Sequence variants of a minibinder against a DUF2922 protein

The target was a DUF2922 domain-containing protein from Bacillaceae.

Target sequence: MKTLELHFVTSAGKTARLTVEQPQEPVNPEEVKEAMQSIIDAGVFIDSEGNTYEEIKAARLVERTVTEYSLN

Starting binder sequence: SKLDKFRRPAEDLVKILRKYGYNAEVTFIDGNGEDEIVITSSLGEEEEVPSSELSPVAYIFVNFFRFYVKQIAGDDPISVRIIVRKRKKQ

The two are predicted to dock like this:
């Protein structure tokens, strides 16, 4: 299971993380940057504390793998 | 209405999707079913585009918006439905 994490710097100077589940692959960084810049440029999207997204910080493709061991 | 705070963000989503060649219909429903708003640029005759066929930028926008709605709604039982359609060819 993969998620695309979008990391922004907010108007409060803190990092905000938004996630896109099951991103289309391969992930093109230029397209991700364009989408993130459009989010910033829209200016109406705010976090739960009323802060706007002001800068792109990073984008990460994260894959989680879980191995479960029986301990019975 | 609890839904009014989503109106402007939904209008912006619709505008952005139009820049990428899509129309969209965004519906918000209060969990009690008592309140509903619809924001649309669709004409109703256009072919729906399944999520798997969206352009990569549009896909990111739609899924960012779903996350955004969850974030702002918090514990409020708000449902959002997003239908994306390909604008008619010239």
């Amino acid at each position: 299971m993969k998620t695309l994490e979008l990391h922004f710097v907010t108007s409060a100077g803190k990092t905000a993380r938004l996630t896109v589940e099951q991103p289309q692959e391969p992930v093109n960084p230029e397209e991700v940057k364009e989408a993130m810049q459009s989010i910033i440029d829209a200016g109406v999207f705010i976090d739960s504390e009323g802060n706007t997204y002001e800068e792109i910080k990073a984008a990460r493709l994260v894959e989680r793998t879980v191995t479960e061991y029986s301990l019975n | 209405s609890k839904l009014d705070k989503f109106r402007r963000p939904a209008e912006d989503l619709v505008k952005i999707l139009r820049k990428y060649g899509y129309n969209a219909e965004v519906t918000f429903i209060d969990g009690n079913g008592e309140d509903e708003i619809v924001i649309t640029s669709s004409l109703g005759e256009e072919e729906e585009v399944p999520s798997s066929e969206l352009s990569p930028v549009a896909y990111i926008f739609v899924n960012f918006f779903r996350f955004y709605v969850k974030q702002i709604a918090g514990d409020d039982p708000i449902s959002v439905r997003i239908i994306v359609r390909k604008r008619k060819k010239q």

All structures and outcomes described here were computed from a structural model and, although plausible, have not been verified by measurement.

The first mutant carried N63T in the binder's second helix, where the asparagine rested against target V20. Predicted binding was essentially unchanged, and the starting design remained the current lead. Threonine kept the V20 contact, suggesting that either small polar side chain could serve. Elsewhere, binder S51 gained a backbone hydrogen bond to target Q24 and binder I72 met target I46, without evident benefit.

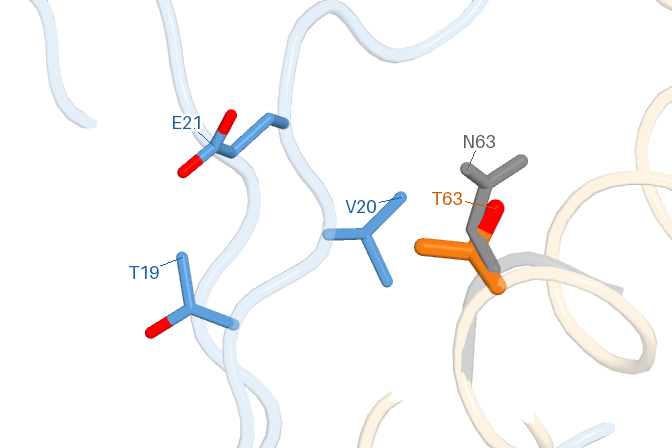
N63T beside target T19, V20 and E21, with the old side chain in gray, the new one in orange and target residues in blue. In every panel, a dashed line is a polar contact in that particular model; only those that persist from model to model count as bonds in the text.

Farther along that helix, Q71H replaced a glutamine that only grazed target L18, D47, S48 and Y53. This left predicted binding unchanged, and the mutation was not kept. Histidine formed a hydrogen bond to the backbone of target S48, which may have done little more than replace a bond to water.

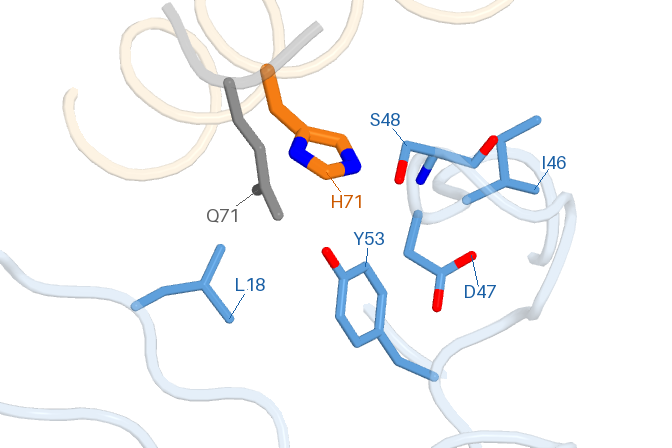
Q71H with target L18, I46, D47, S48 and Y53.

F67S exchanged a second-helix phenylalanine, which lay against target L18, for serine. Predicted binding was greatly improved, and this mutant became the current lead. The serine hydrogen-bonded to the backbone of target T19, while binder F64 gained contact with target L6. A small hydroxyl group probably suited the polar backbone of this target strand, and removing the bulky ring may have let the helix settle more closely.

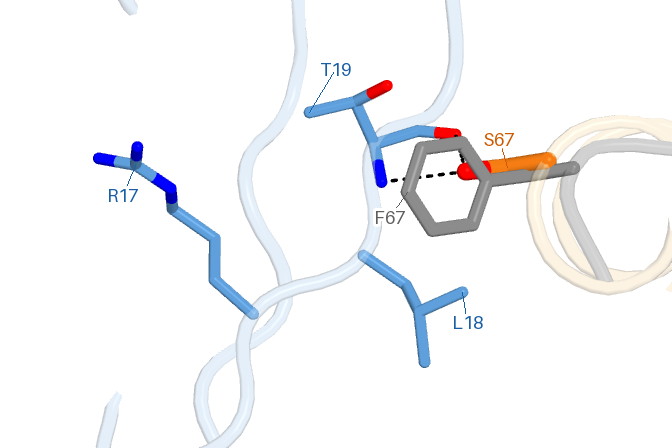
F67S with target R17, L18 and T19.

Y59F removed the hydroxyl from a second-helix tyrosine that, in the starting design, lay along target Q22, P23 and Q24 and hydrogen-bonded to the Q22 backbone. With predicted binding unchanged, the current lead stood. Phenylalanine lost that bond but covered the same loop and touched target V20. Binder S67 gained packing against target L18 and T19, while binder Q71 lost a hydrogen bond to target Y53. The ring seemed to matter more than its hydroxyl.

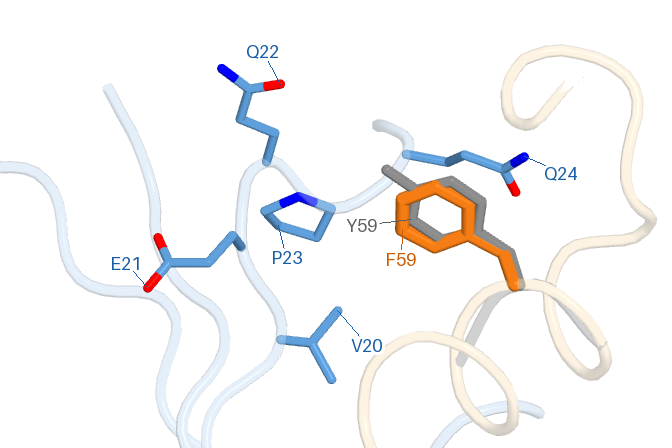
Y59F alongside target V20, E21, Q22, P23 and Q24.

Near the end of the second helix, I72L altered a residue in contact with target D47 and S48. Predicted binding stayed about the same, so the mutation was set aside. Leucine retained only the S48 contact. Reshaping an aliphatic side chain presumably offered these polar loop residues nothing new.

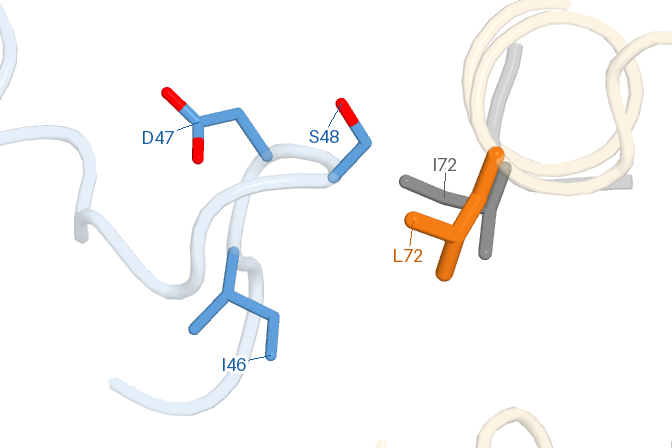
I72L near target I46, D47 and S48.

P56K put lysine near the start of the second helix, where proline sat against target E31. The mutation reduced predicted binding and was discarded. Lysine touched target Q24 and E31, made a backbone hydrogen bond to Q24 and bonded to the backbone of target P26. Binder S67 gained packing on target T19, but binder V57 lost target A35 and binder Q71 lost its bond to target Y53. The added contacts may have been a poor trade for proline's rigidity, which can help position a helix.

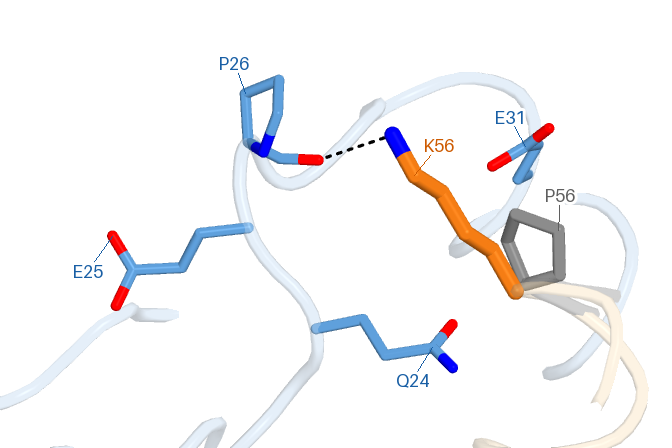
P56K with target Q24, E25, P26 and E31.

The next mutant, I72H, placed histidine where the binder's isoleucine met target D47 and S48. Predicted binding improved, and the mutation joined F67S in the current lead. Histidine hydrogen-bonded to the backbone of target I46. Binder D12 also reached target A42, and binder F64 reached target Y53, which lost its bond to binder Q71. A polar ring plausibly suited this loop, although the gain could also have come from the adjustments elsewhere.

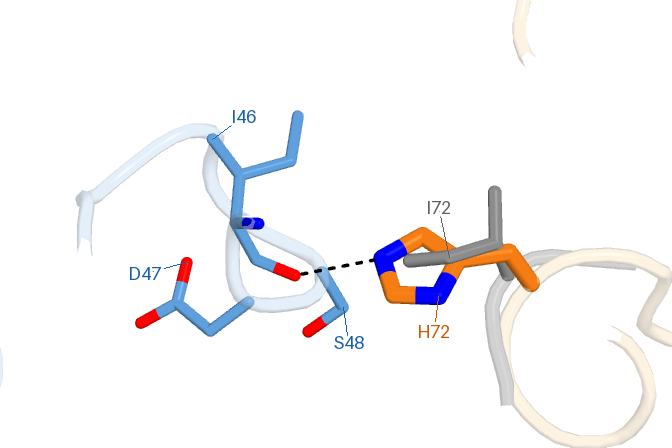
I72H near target I46, D47 and S48.

F64A cut back a phenylalanine in the middle of the second helix that nestled among target L6, L18, I39, F45 and Y53. Predicted binding was about the same, and phenylalanine was retained. Alanine reached only L18, and binder F61 lost target A35. However, binder P9, I16 and V57 gained contacts with target V44, S38 and E34, respectively. These may have compensated, but the contacts did not fully explain why so much hydrophobic packing was dispensable.

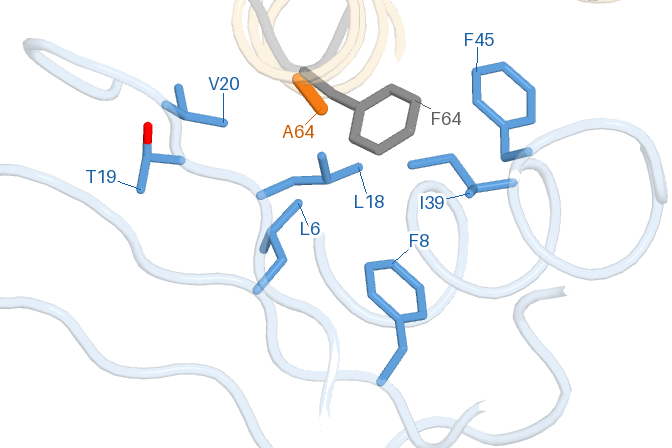
F64A among target L6, F8, L18, T19, V20, I39 and F45.

In the binder loop preceding the second helix, S51E replaced a serine that just brushed target Q24. There was no appreciable change in predicted binding, and the current lead stayed. Glutamate was equally peripheral, so its charge probably faced solvent.

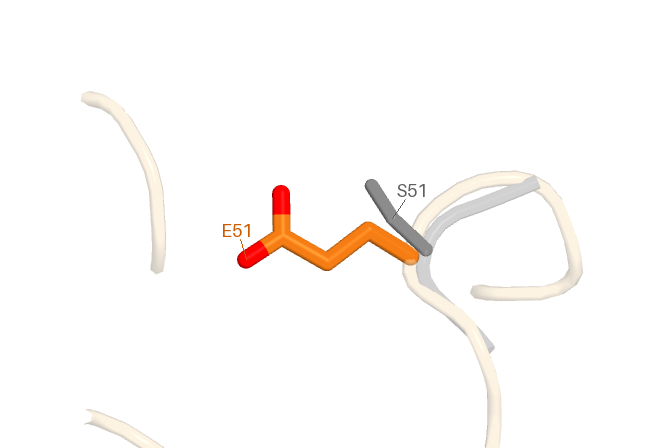
S51E, with no target residue near enough to be drawn.

N63F introduced an aromatic ring where the binder's asparagine touched target V20. Predicted binding was unchanged, and the mutation was dropped. Despite its size, phenylalanine still packed only against V20, suggesting that this position offered no pocket for a larger side chain to fill.

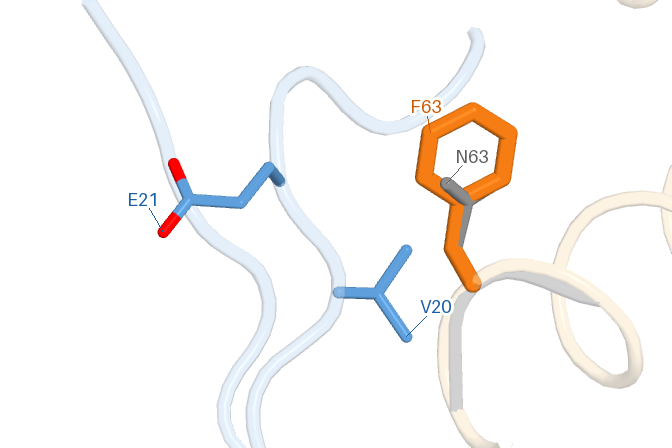
N63F beside target V20 and E21.

P56T substituted threonine for the second-helix proline next to target E31. Predicted binding was sharply reduced, and proline stayed. Threonine kept the E31 packing and hydrogen-bonded to target Q24 and E31. Binder P9 gained target V44, while binder Q71 gained target L18 but lost a bond to the backbone of target R17. As with lysine, extra hydrogen bonds accompanied a poorer result, pointing to a likely role for proline in shaping the start of the helix.

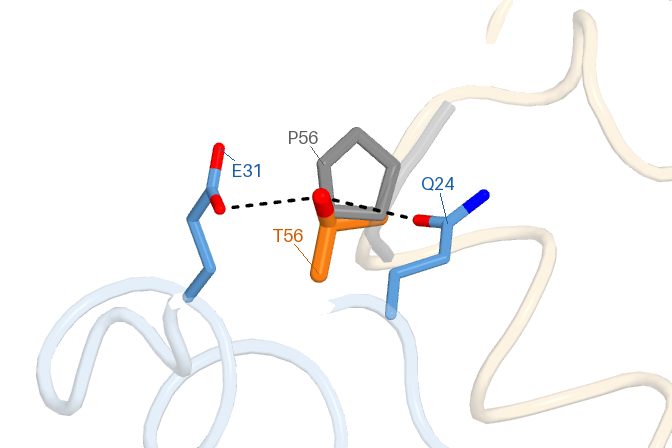
P56T with target Q24 and E31.

In the binder's first helix, D12A replaced an aspartate lying against target A42 and V44. This improved predicted binding, and the mutant became the current lead. Alanine packed against target F45, and binder R8 picked up V44. Removing a carboxylate from beside this nonpolar patch probably lowered the cost of shedding water, and alanine's preference for helices may also have helped.

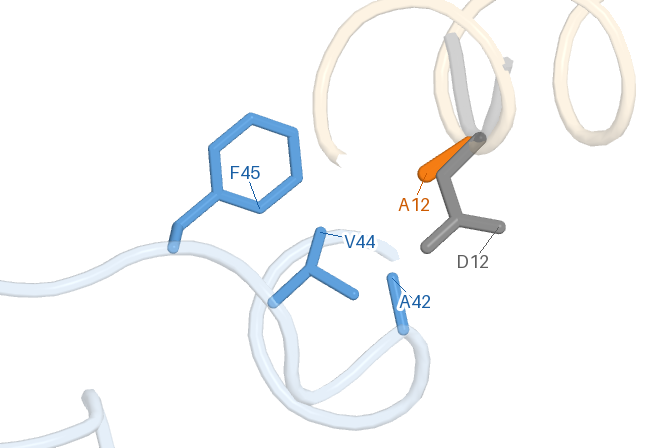
D12A with target A42, V44 and F45.

H72L replaced the binder histidine that touched target I46 and D47 and hydrogen-bonded to the I46 backbone. Predicted binding was essentially unchanged, and histidine was kept. Leucine made only glancing contact with I46. That the bond could be lost so cheaply argued against it as the sole reason for the earlier gain. Histidine's advantage may have depended on the surrounding sequence, which now included D12A.

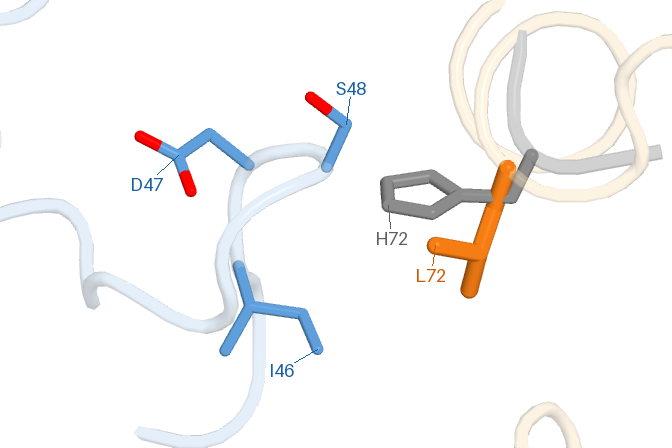
H72L near target I46, D47 and S48.

T40V altered a threonine in the binder's second strand that had no lasting contact with the target. The mutation left predicted binding unchanged and was not adopted. Valine made no lasting contact either, and its similar branched shape probably fitted the strand equally well.

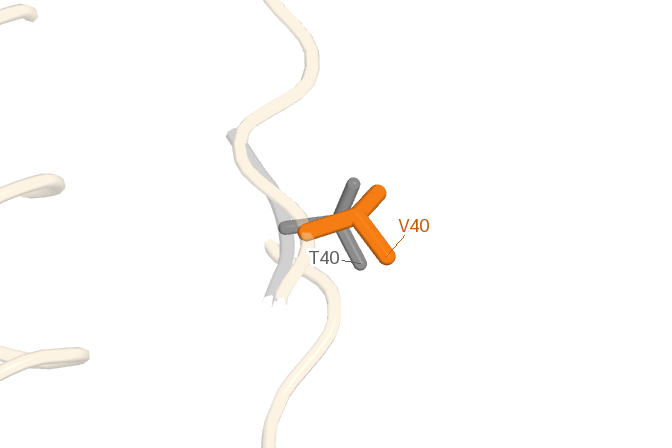
T40V, with no target residue near enough to be drawn.

F61L changed a second-helix phenylalanine that leaned on A35, S38 and I39 of the target helix. Predicted binding was improved, and the mutation was carried into the current lead. Leucine kept A35 and I39 while giving up S38. The contacts alone did not explain the gain, but a smaller aliphatic side chain may have fitted more comfortably between the helices.

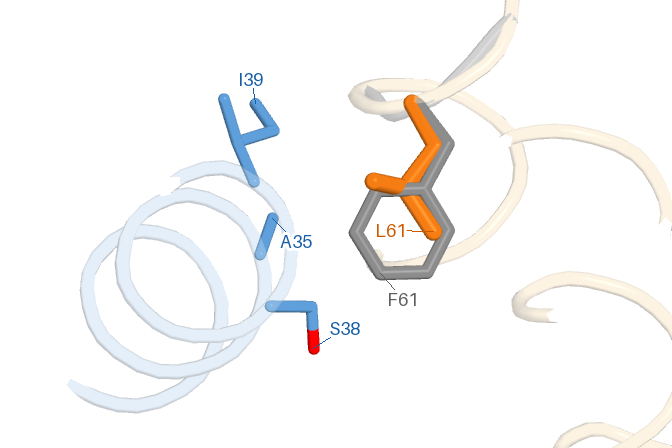
F61L against target A35, S38 and I39.

Y59F was then tested in this background, where the binder's tyrosine touched target V20, Q22, P23 and Q24 and bonded to the Q22 backbone. Once more predicted binding was unchanged, and tyrosine remained. Phenylalanine preserved all the packing without the hydrogen bond, supporting the inference that the hydroxyl added little.

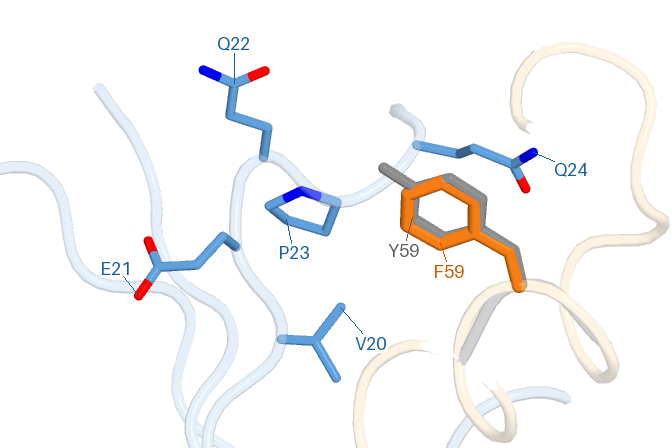
Y59F with target V20, E21, Q22, P23 and Q24.

V57R placed arginine early in the second helix, where valine contacted target E31, E34 and A35. Predicted binding remained about the same, and the mutation was not retained. Arginine packed against E31 and E34 and formed a salt bridge and a backbone hydrogen bond with E31. Meanwhile, binder Y20 left target E34 to hydrogen-bond with target S38, and binder L61 lost target A35. The lost contacts may have offset the favorable charge pairing.

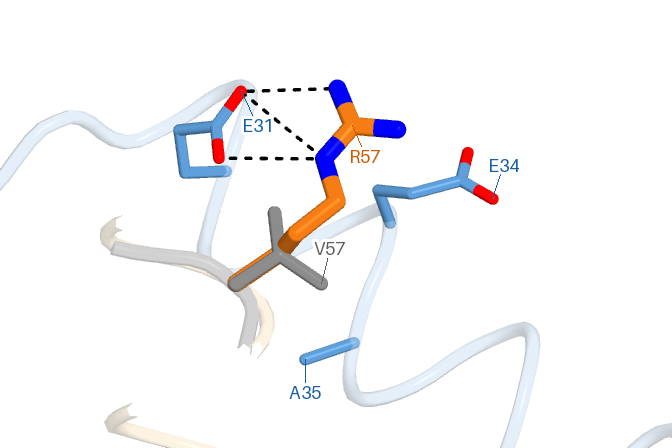
V57R with target E31, E34 and A35.

The best design overall combined D12A, F61L, F67S and I72H. Its predicted binding was greatly improved over the start, and its interface was modelled with confidence.

Final binder sequence: SKLDKFRRPAEALVKILRKYGYNAEVTFIDGNGEDEIVITSSLGEEEEVPSSELSPVAYILVNFFRSYVKQHAGDDPISVRIIVRKRKKQ

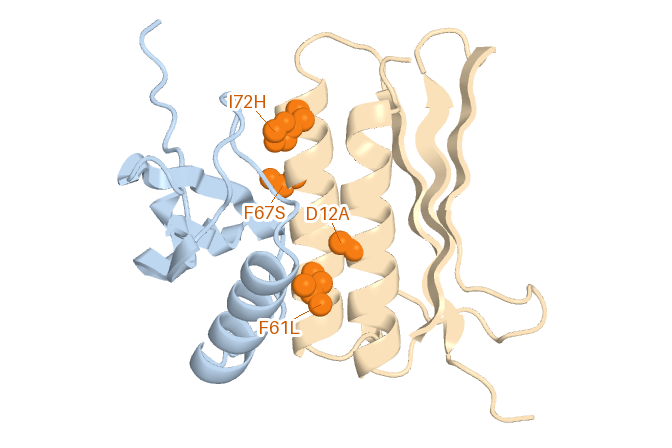
The whole final complex, with the target in pale blue, the binder in pale orange and side chains that differ from the start as orange spheres.

For this target, the predictions favored a binder helix with a nonpolar face and polar groups where it met exposed target backbone. Binder V57, I60 and L61 covered the target helix, with leucine preferred to phenylalanine at 61. Binder P9, A12, F65 and Y68 gathered around target F45, and small, uncharged alanine was preferred to aspartate at 12. Binder F64 reached into the target's hydrophobic cluster, although alanine was tolerated, and either aromatic ring served at 59 against the target loop from Q22 to Q24.

The strongest predicted preferences were for a small polar serine at binder position 67, beside target T19, and for proline at 56. Histidine at 72 was favored over isoleucine, though leucine matched it in a later background, while positions 40, 51, 57, 63 and 71 tolerated the substitutions tried. The predictions argued against a bulky ring at 67, a negative charge at 12, and trading the proline at 56 for extra hydrogen bonds.